Interviewer: A phenylalanine sits on a loop of our target, a bacterial DUF3558 domain-containing protein, and a 92-residue minibinder is modelled against it.

The target sequence is: MLAILVVALFSATAHWSHAAENGKGCDLVTKEEVEKITGERIDKVEVQSGYGNCLYHRNVNIFGQRVQAPLVTVGYTKSDVQARWNYWNSRPDKEVVHGLGDGAVWSPGDAFLVCRIKGGLLMISVWGSDEKTKKKRIAVSLAKIAVPRVRP

The starting binder is: SAEKRAVLRALLTMLEGSPATYRRLRREVRLALAELFPAVPDEVIDEAMARFDRISEGEVGEEGKREIREILRELAEVNRRAAERKPVSFDL

The predicted pose of the binder on its target:
Amino acid sequence: MLAILVVALFSATAHWSHAAENGKGCDLVTKEEVEKITGERIDKVEVQSGYGNCLYHRNVNIFGQRVQAPLVTVGYTKSDVQARWNYWNSRPDKEVVHGLGDGAVWSPGDAFLVCRIKGGLLMISVWGSDEKTKKKRIAVSLAKIAVPRVRP
Amino acid sequence: SAEKRAVLRALLTMLEGSPATYRRLRREVRLALAELFPAVPDEVIDEAMARFDRISEGEVGEEGKREIREILRELAEVNRRAAERKPVSFDL
Repeated sequence: MLAILVVALFSATAHWSHAAENGKGCDLVTKEEVEKITGERIDKVEVQSGYGNCLYHRNVNIFGQRVQAPLVTVGYTKSDVQARWNYWNSRPDKEVVHGLGDGAVWSPGDAFLVCRIKGGLLMISVWGSDEKTKKKRIAVSLAKIAVPRVRP
Repeated sequence: SAEKRAVLRALLTMLEGSPATYRRLRREVRLALAELFPAVPDEVIDEAMARFDRISEGEVGEEGKREIREILRELAEVNRRAAERKPVSFDL
């Protein structure tokens, strides 16, 4: 019952394109930069092959179980750029972020920053239970580090 | 992951069988939901918590158990739809 729902959740993420990615998210910010900006220790850095994403994990204790959970995801994609941009730029909750790349928007409801740069999209997710304002500051701070490192 | 599935099973057992434990650990339950379903907006998590609060006010019968499982299924579906829009993949 619940295991079936969990399996369905993970199968749905497999449709994102990963063959044409030029930048690796792990090349854009370091573990140490993520730790400094978030104030949390990162226990694992994971390169998602074929997605261009870099997942920065920490260990959390939940009901006596040590769970490795993502805190920050950094990715760069040139796949479906206009469609992805249009989706996030049309969100009712969007907040325009000025002075970042070639245009950027933040979604407080999804804790997600999308920034146009070098013909692609820098995408940053901030996970966990922090308040939305802090998550936005984390995402923007990481993006300011990442943007100059993006290559065409 | 096996760890996240174990957390989910423990959460389900608590919600269905121990309203007093749920009320004591309400904050920890909310944190667990946010970690299990990281793409779900806070407002949706808070709605789920309000429903669990109502269920926990009394004895959890078979109707309450069905509602608990439906709430968790709803959270999982919201998480799945949101994750499809983001460049994210995780094992849960």

How do they meet?

Designer: Every structure and binding outcome here is a computer prediction, with nothing measured. That phenylalanine is target F63, and binder helices 1 and 2 gather around it. Farther along, the end of binder helix 4 and the tail lie against target Y87, W88, F112 and W127.

Interviewer: What does E35A do in binder helix 2?

Designer: It is computed to be strongly favorable and becomes the current lead. The glutamate forms a salt bridge with target R58 and rests against I62 and A69, whereas alanine only grazes target V60 and I62. The binder shifts: its P38 moves from target W127 to P70, its A39 reaches W127, its R85 replaces K86 against target W88, and its V29 leaves target F63. I infer that a small side chain allows a better overall fit, worth more than the salt bridge.

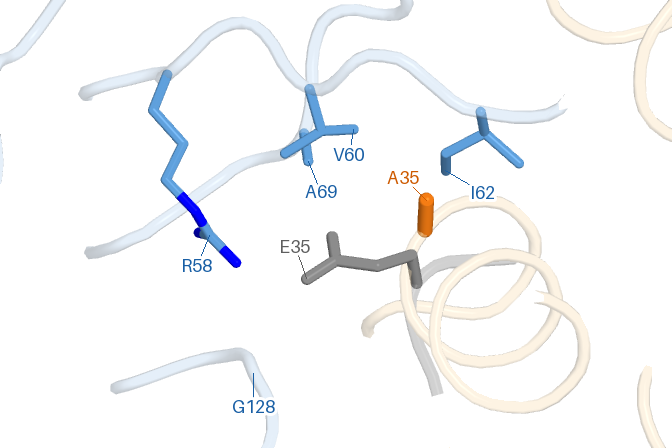
Binder E35A, with the old side chain in gray, the new one in orange, and target R58, V60, I62 and A69 in blue. Dashes in these pictures mark polar contacts in a single prediction; the discussion ignores those that don't recur across predictions.

Interviewer: And D42N/P87G on top of that?

Designer: The pair is computed to be favorable, and both changes are carried forward. In helix 3, binder N42 keeps the contact with target S129 and adds hydrogen bonds to the backbone of G128 and D130. In the tail, binder G87 gives up proline's packing against target Y51, R84 and M123 but retains the backbone hydrogen bond to N53. Binder K86 also regains target W88. An amide can donate hydrogen bonds and glycine frees the backbone, so either might help; this mutant cannot separate them.

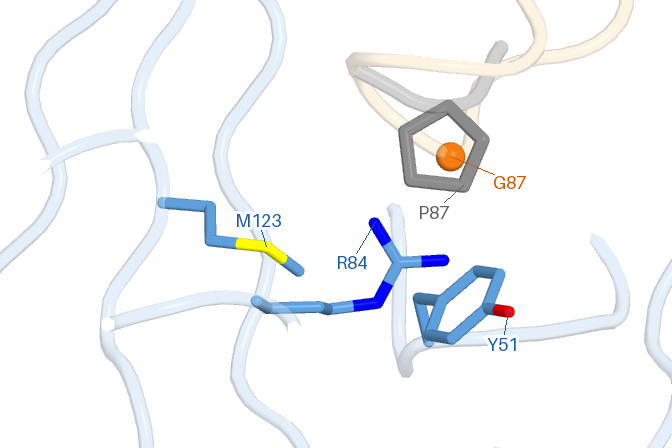
Binder P87G beside target Y51, R84 and M123.

Interviewer: What about G87S at that tail position?

Designer: The computed effect is neutral, so the current lead keeps glycine. Serine preserves the backbone bond to target N53 and adds a hydrogen bond to target R84, with no evident benefit.

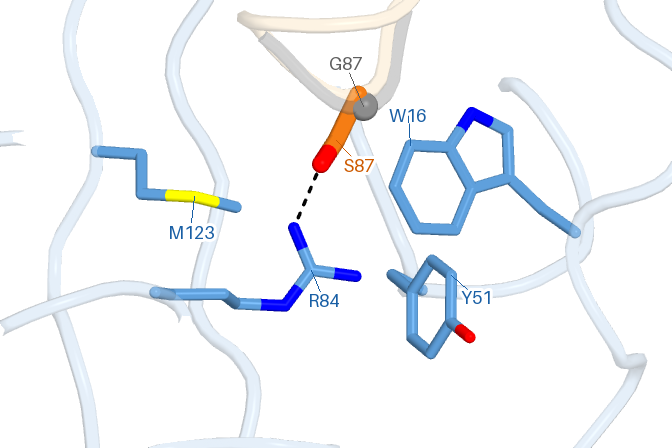
Binder G87S with target W16, Y51, R84 and M123.

Interviewer: How does A6L fare in helix 1?

Designer: It is computed to be neutral and is not kept. Alanine and leucine both lie against target Q65, and the larger side chain finds no additional partner.

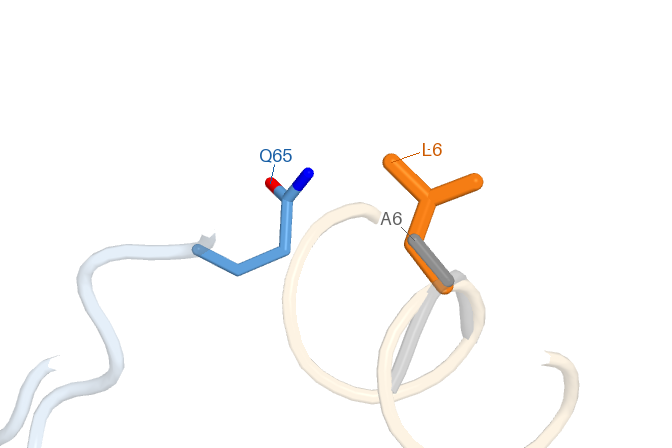
Binder A6L next to target Q65.

Interviewer: And R73K in helix 4?

Designer: This mutant is predicted to be level with the current lead, which stands. Neither positive side chain has a lasting contact with the target. Elsewhere, binder N42 loses its hydrogen bond to target D130 at no apparent cost.

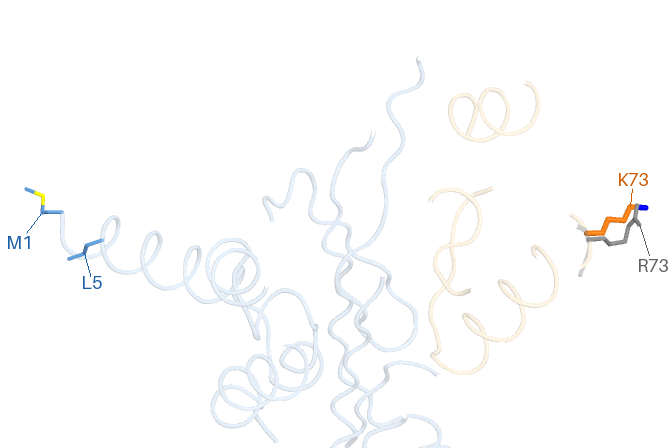
Binder R73K with target M1 and L5.

Interviewer: What happens with A10L?

Designer: It is computed to make little difference, so alanine stays. Either residue at this helix 1 position touches target F63. With leucine, binder L11 loses its own contact with that ring, and the bond from binder N42 to target D130 drops out. The added bulk may simply redistribute the packing around the ring.

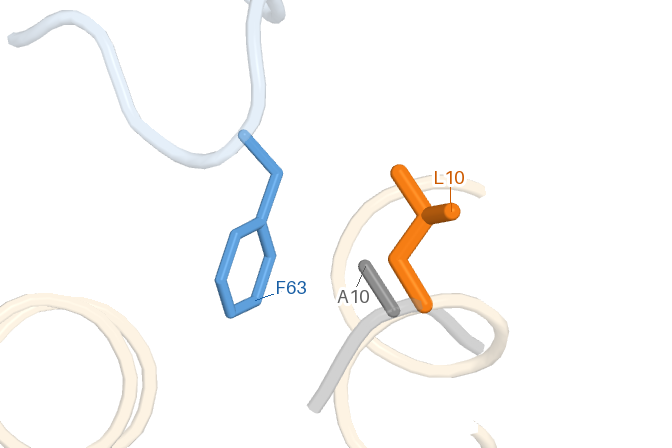
Binder A10L beside target F63.

Interviewer: What does G87E do in the tail?

Designer: The result is computed to be neutral, and glycine remains. Glutamate keeps the backbone bond to target N53, and both leans on target R84 and forms a salt bridge with it. Since glycine, serine and glutamate fare alike, pairing with that arginine may only repay the cost of shedding water and holding a side chain still.

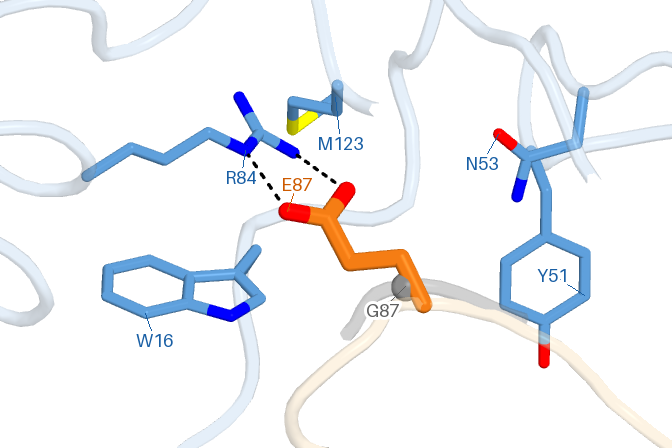
Binder G87E among target Y51, N53, R84 and M123.

Interviewer: How about L11A/N42D?

Designer: Together they are computed to be neutral, and neither is adopted. In helix 1, alanine only brushes target F63, where leucine sits firmly against it. In helix 3, aspartate still touches target S129 but loses the bonds to the G128 and D130 backbone. That hints that those bonds are dispensable and that P87G matters more in the earlier pair, although the accompanying L11A leaves this uncertain.

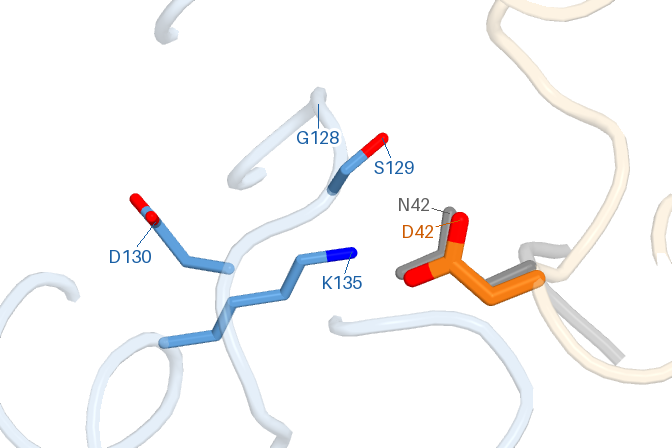
Binder N42D near target G128, S129, D130 and K135.

Interviewer: And E3A/V88F?

Designer: No real gain or loss is computed, so the current lead is unchanged. Binder position 3 in helix 1 only skims target Q65, R66 and V67 with either residue. In the tail, phenylalanine keeps valine's contacts with target T73 and W127 while trading L55 for N53 and S125. That patch seems to accept either hydrophobic shape.

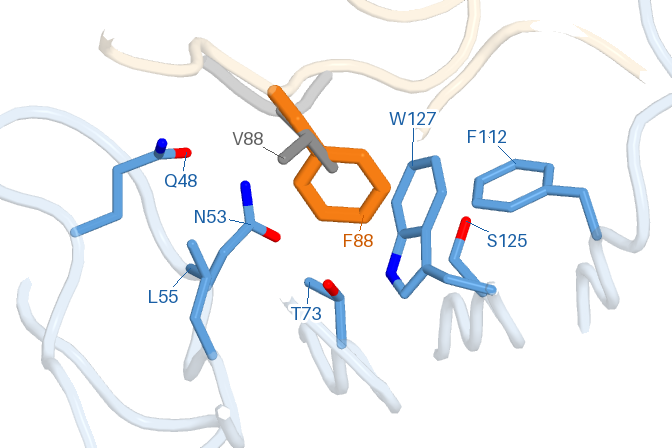
Binder V88F with target N53, L55, T73, S125 and W127.

Interviewer: What comes of L8A in helix 1?

Designer: It is computed to be neutral and is left behind. In the current lead, this leucine has no persistent target partner, and alanine gains none. The bond from binder N42 to target D130 again disappears without a visible penalty.

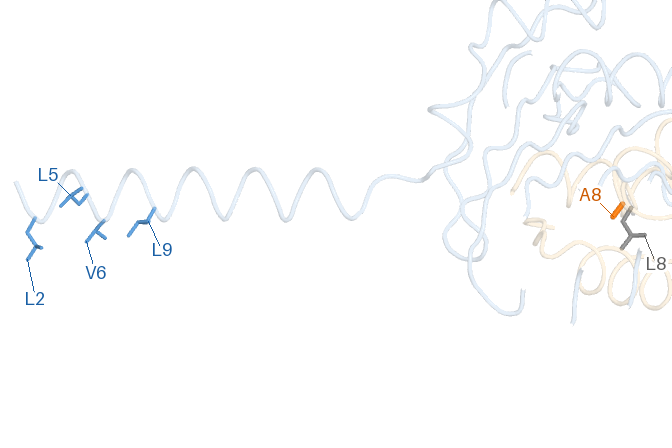
Binder L8A with target L2, L5, V6 and L9.

Interviewer: And M14V, in the same helix?

Designer: That change is computed to be favorable and joins the current lead. Methionine and valine both contact target F63, and binder N42 loses its bond to target D130, so the contacts do not explain the gain. Possibly a compact, less flexible side chain settles against the ring more easily.

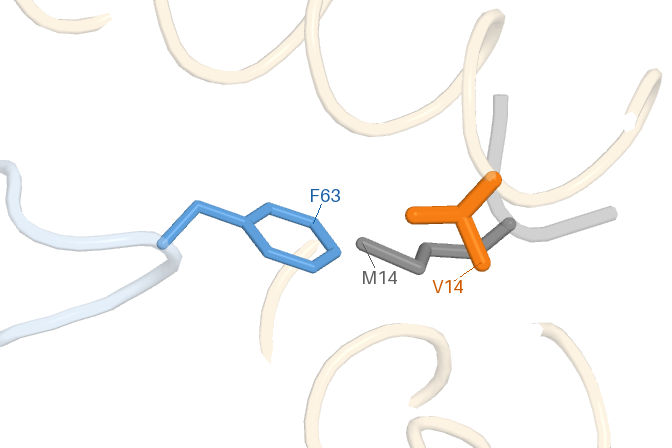
Binder M14V beside target F63.

Interviewer: What does A35R do in helix 2?

Designer: Arginine there is computed to be unfavorable, so alanine is retained. Alanine scarcely reaches target I62 and V67, while arginine presses against I62 and A69. Binder V29, P38 and R85 gain contacts with target F63, W127 and Y87 respectively, but in helix 1, binder K4 loses target V67, and binder A6 and V7 lose target Q65. Glutamate and arginine both trail alanine despite their opposite charges, which suggests that size is the problem.

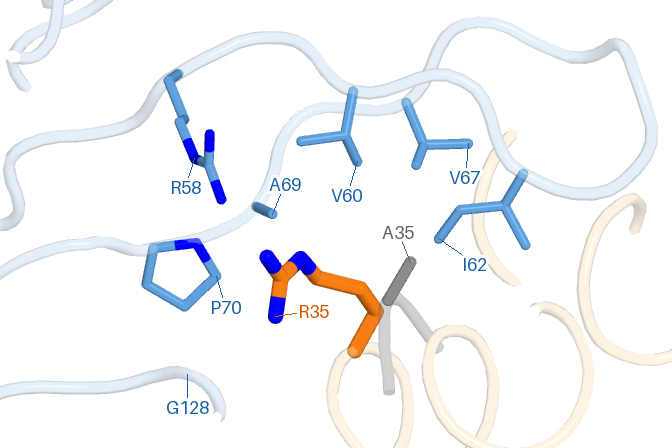
Binder A35R among target R58, V60, I62, V67 and A69.

Interviewer: How does E28D/D91P compare?

Designer: It is computed to be on a par with the current lead and is not taken up. In helix 2, aspartate keeps glutamate's packing against target F63 and the hydrogen bond to its backbone, and adds contact with I62. Binder position 91 in the tail has no stable partner either way. Binder L25 and V29 gain target F63 and binder P38 gains target W127, while helix 1 loses the same contacts as with A35R. Those losses alone therefore may not explain the arginine's result.

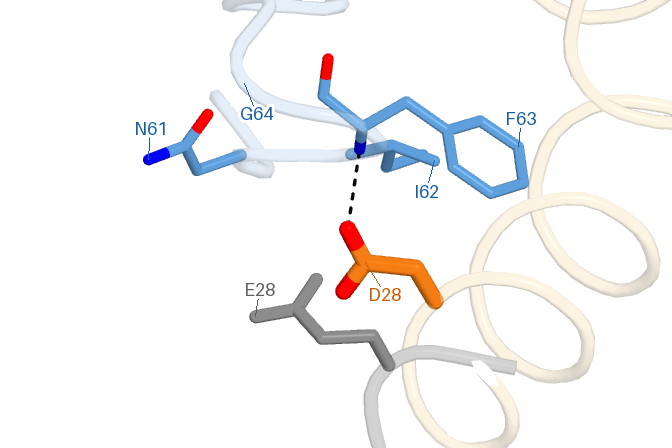
Binder E28D with target N61, I62, F63 and G64.

Interviewer: And E3P/E28Y?

Designer: The computed outcome is neutral, so both glutamates stay. Proline near the start of helix 1 remains at the fringe of target Q65, R66 and V67. Tyrosine in helix 2 lies against target F63 but lacks the hydrogen bond to its backbone. All three residues tried at binder position 28 touch that phenylalanine, so packing may be enough there.

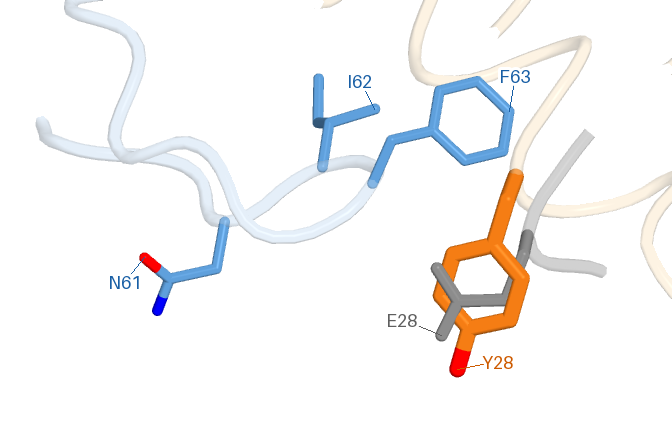
Binder E28Y beside target N61, I62 and F63.

Interviewer: What about L31R in helix 2?

Designer: This mutant is computed to be favorable and becomes the current lead. Leucine rests on target I62, whereas arginine makes a hydrogen bond to the backbone of target N61. Binder E28 picks up the contact with target I62, and binder A39 loses target W127. A long hydrogen-bond donor plausibly suits the backbone of this strand, especially when a neighbour takes over the packing.

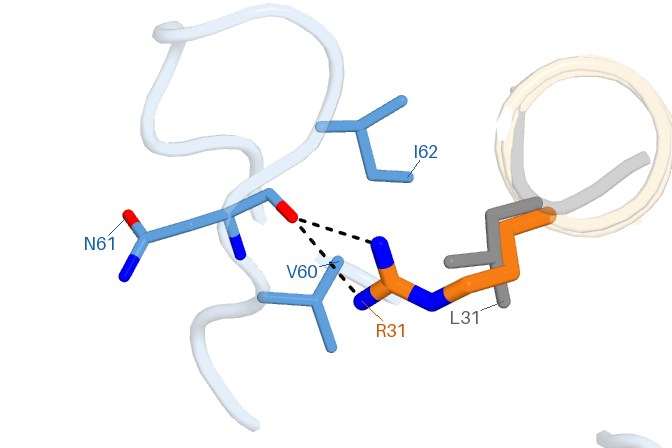
Binder L31R with target V60, N61 and I62.

Interviewer: Which design ranks highest overall?

Designer: The one carrying M14V/L31R/E35A/D42N/P87G. It is computed to be far more favorable than the start, and its interface is predicted with confidence.

Its sequence is: SAEKRAVLRALLTVLEGSPATYRRLRREVRRALAALFPAVPNEVIDEAMARFDRISEGEVGEEGKREIREILRELAEVNRRAAERKGVSFDL

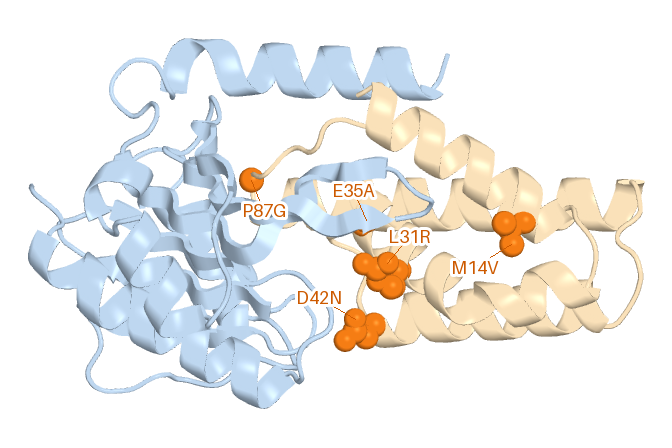
The whole final complex, with the target in pale blue, the binder in pale orange and the side chains that differ from the start as orange spheres.

Interviewer: So what does this target want from a binder?

Designer: The predictions favor a nonpolar cradle for target F63, built from binder A10, L11, V14 and A32, with valine preferred to methionine at 14. Binder V7 and E28 cover target I62, and arginine is preferred to leucine at binder position 31, where it reaches the target backbone.

On the other patch, the modelled interface relies on the long side chains of binder R85 and K86 lying against target aromatics, hydrophobic binder V88 and F90 on target L55 and W127, and tail backbone bonds to target N53 and Q48. Binder E43 pairs with target K132. Asparagine at binder position 42 and glycine at 87 are favored as a pair, though serine or glutamate serves about as well at 87.

Above all, the predictions favor a small residue at binder position 35. Avoid long, charged side chains there, and do not assume that extra bulk or another salt bridge elsewhere will improve predicted binding.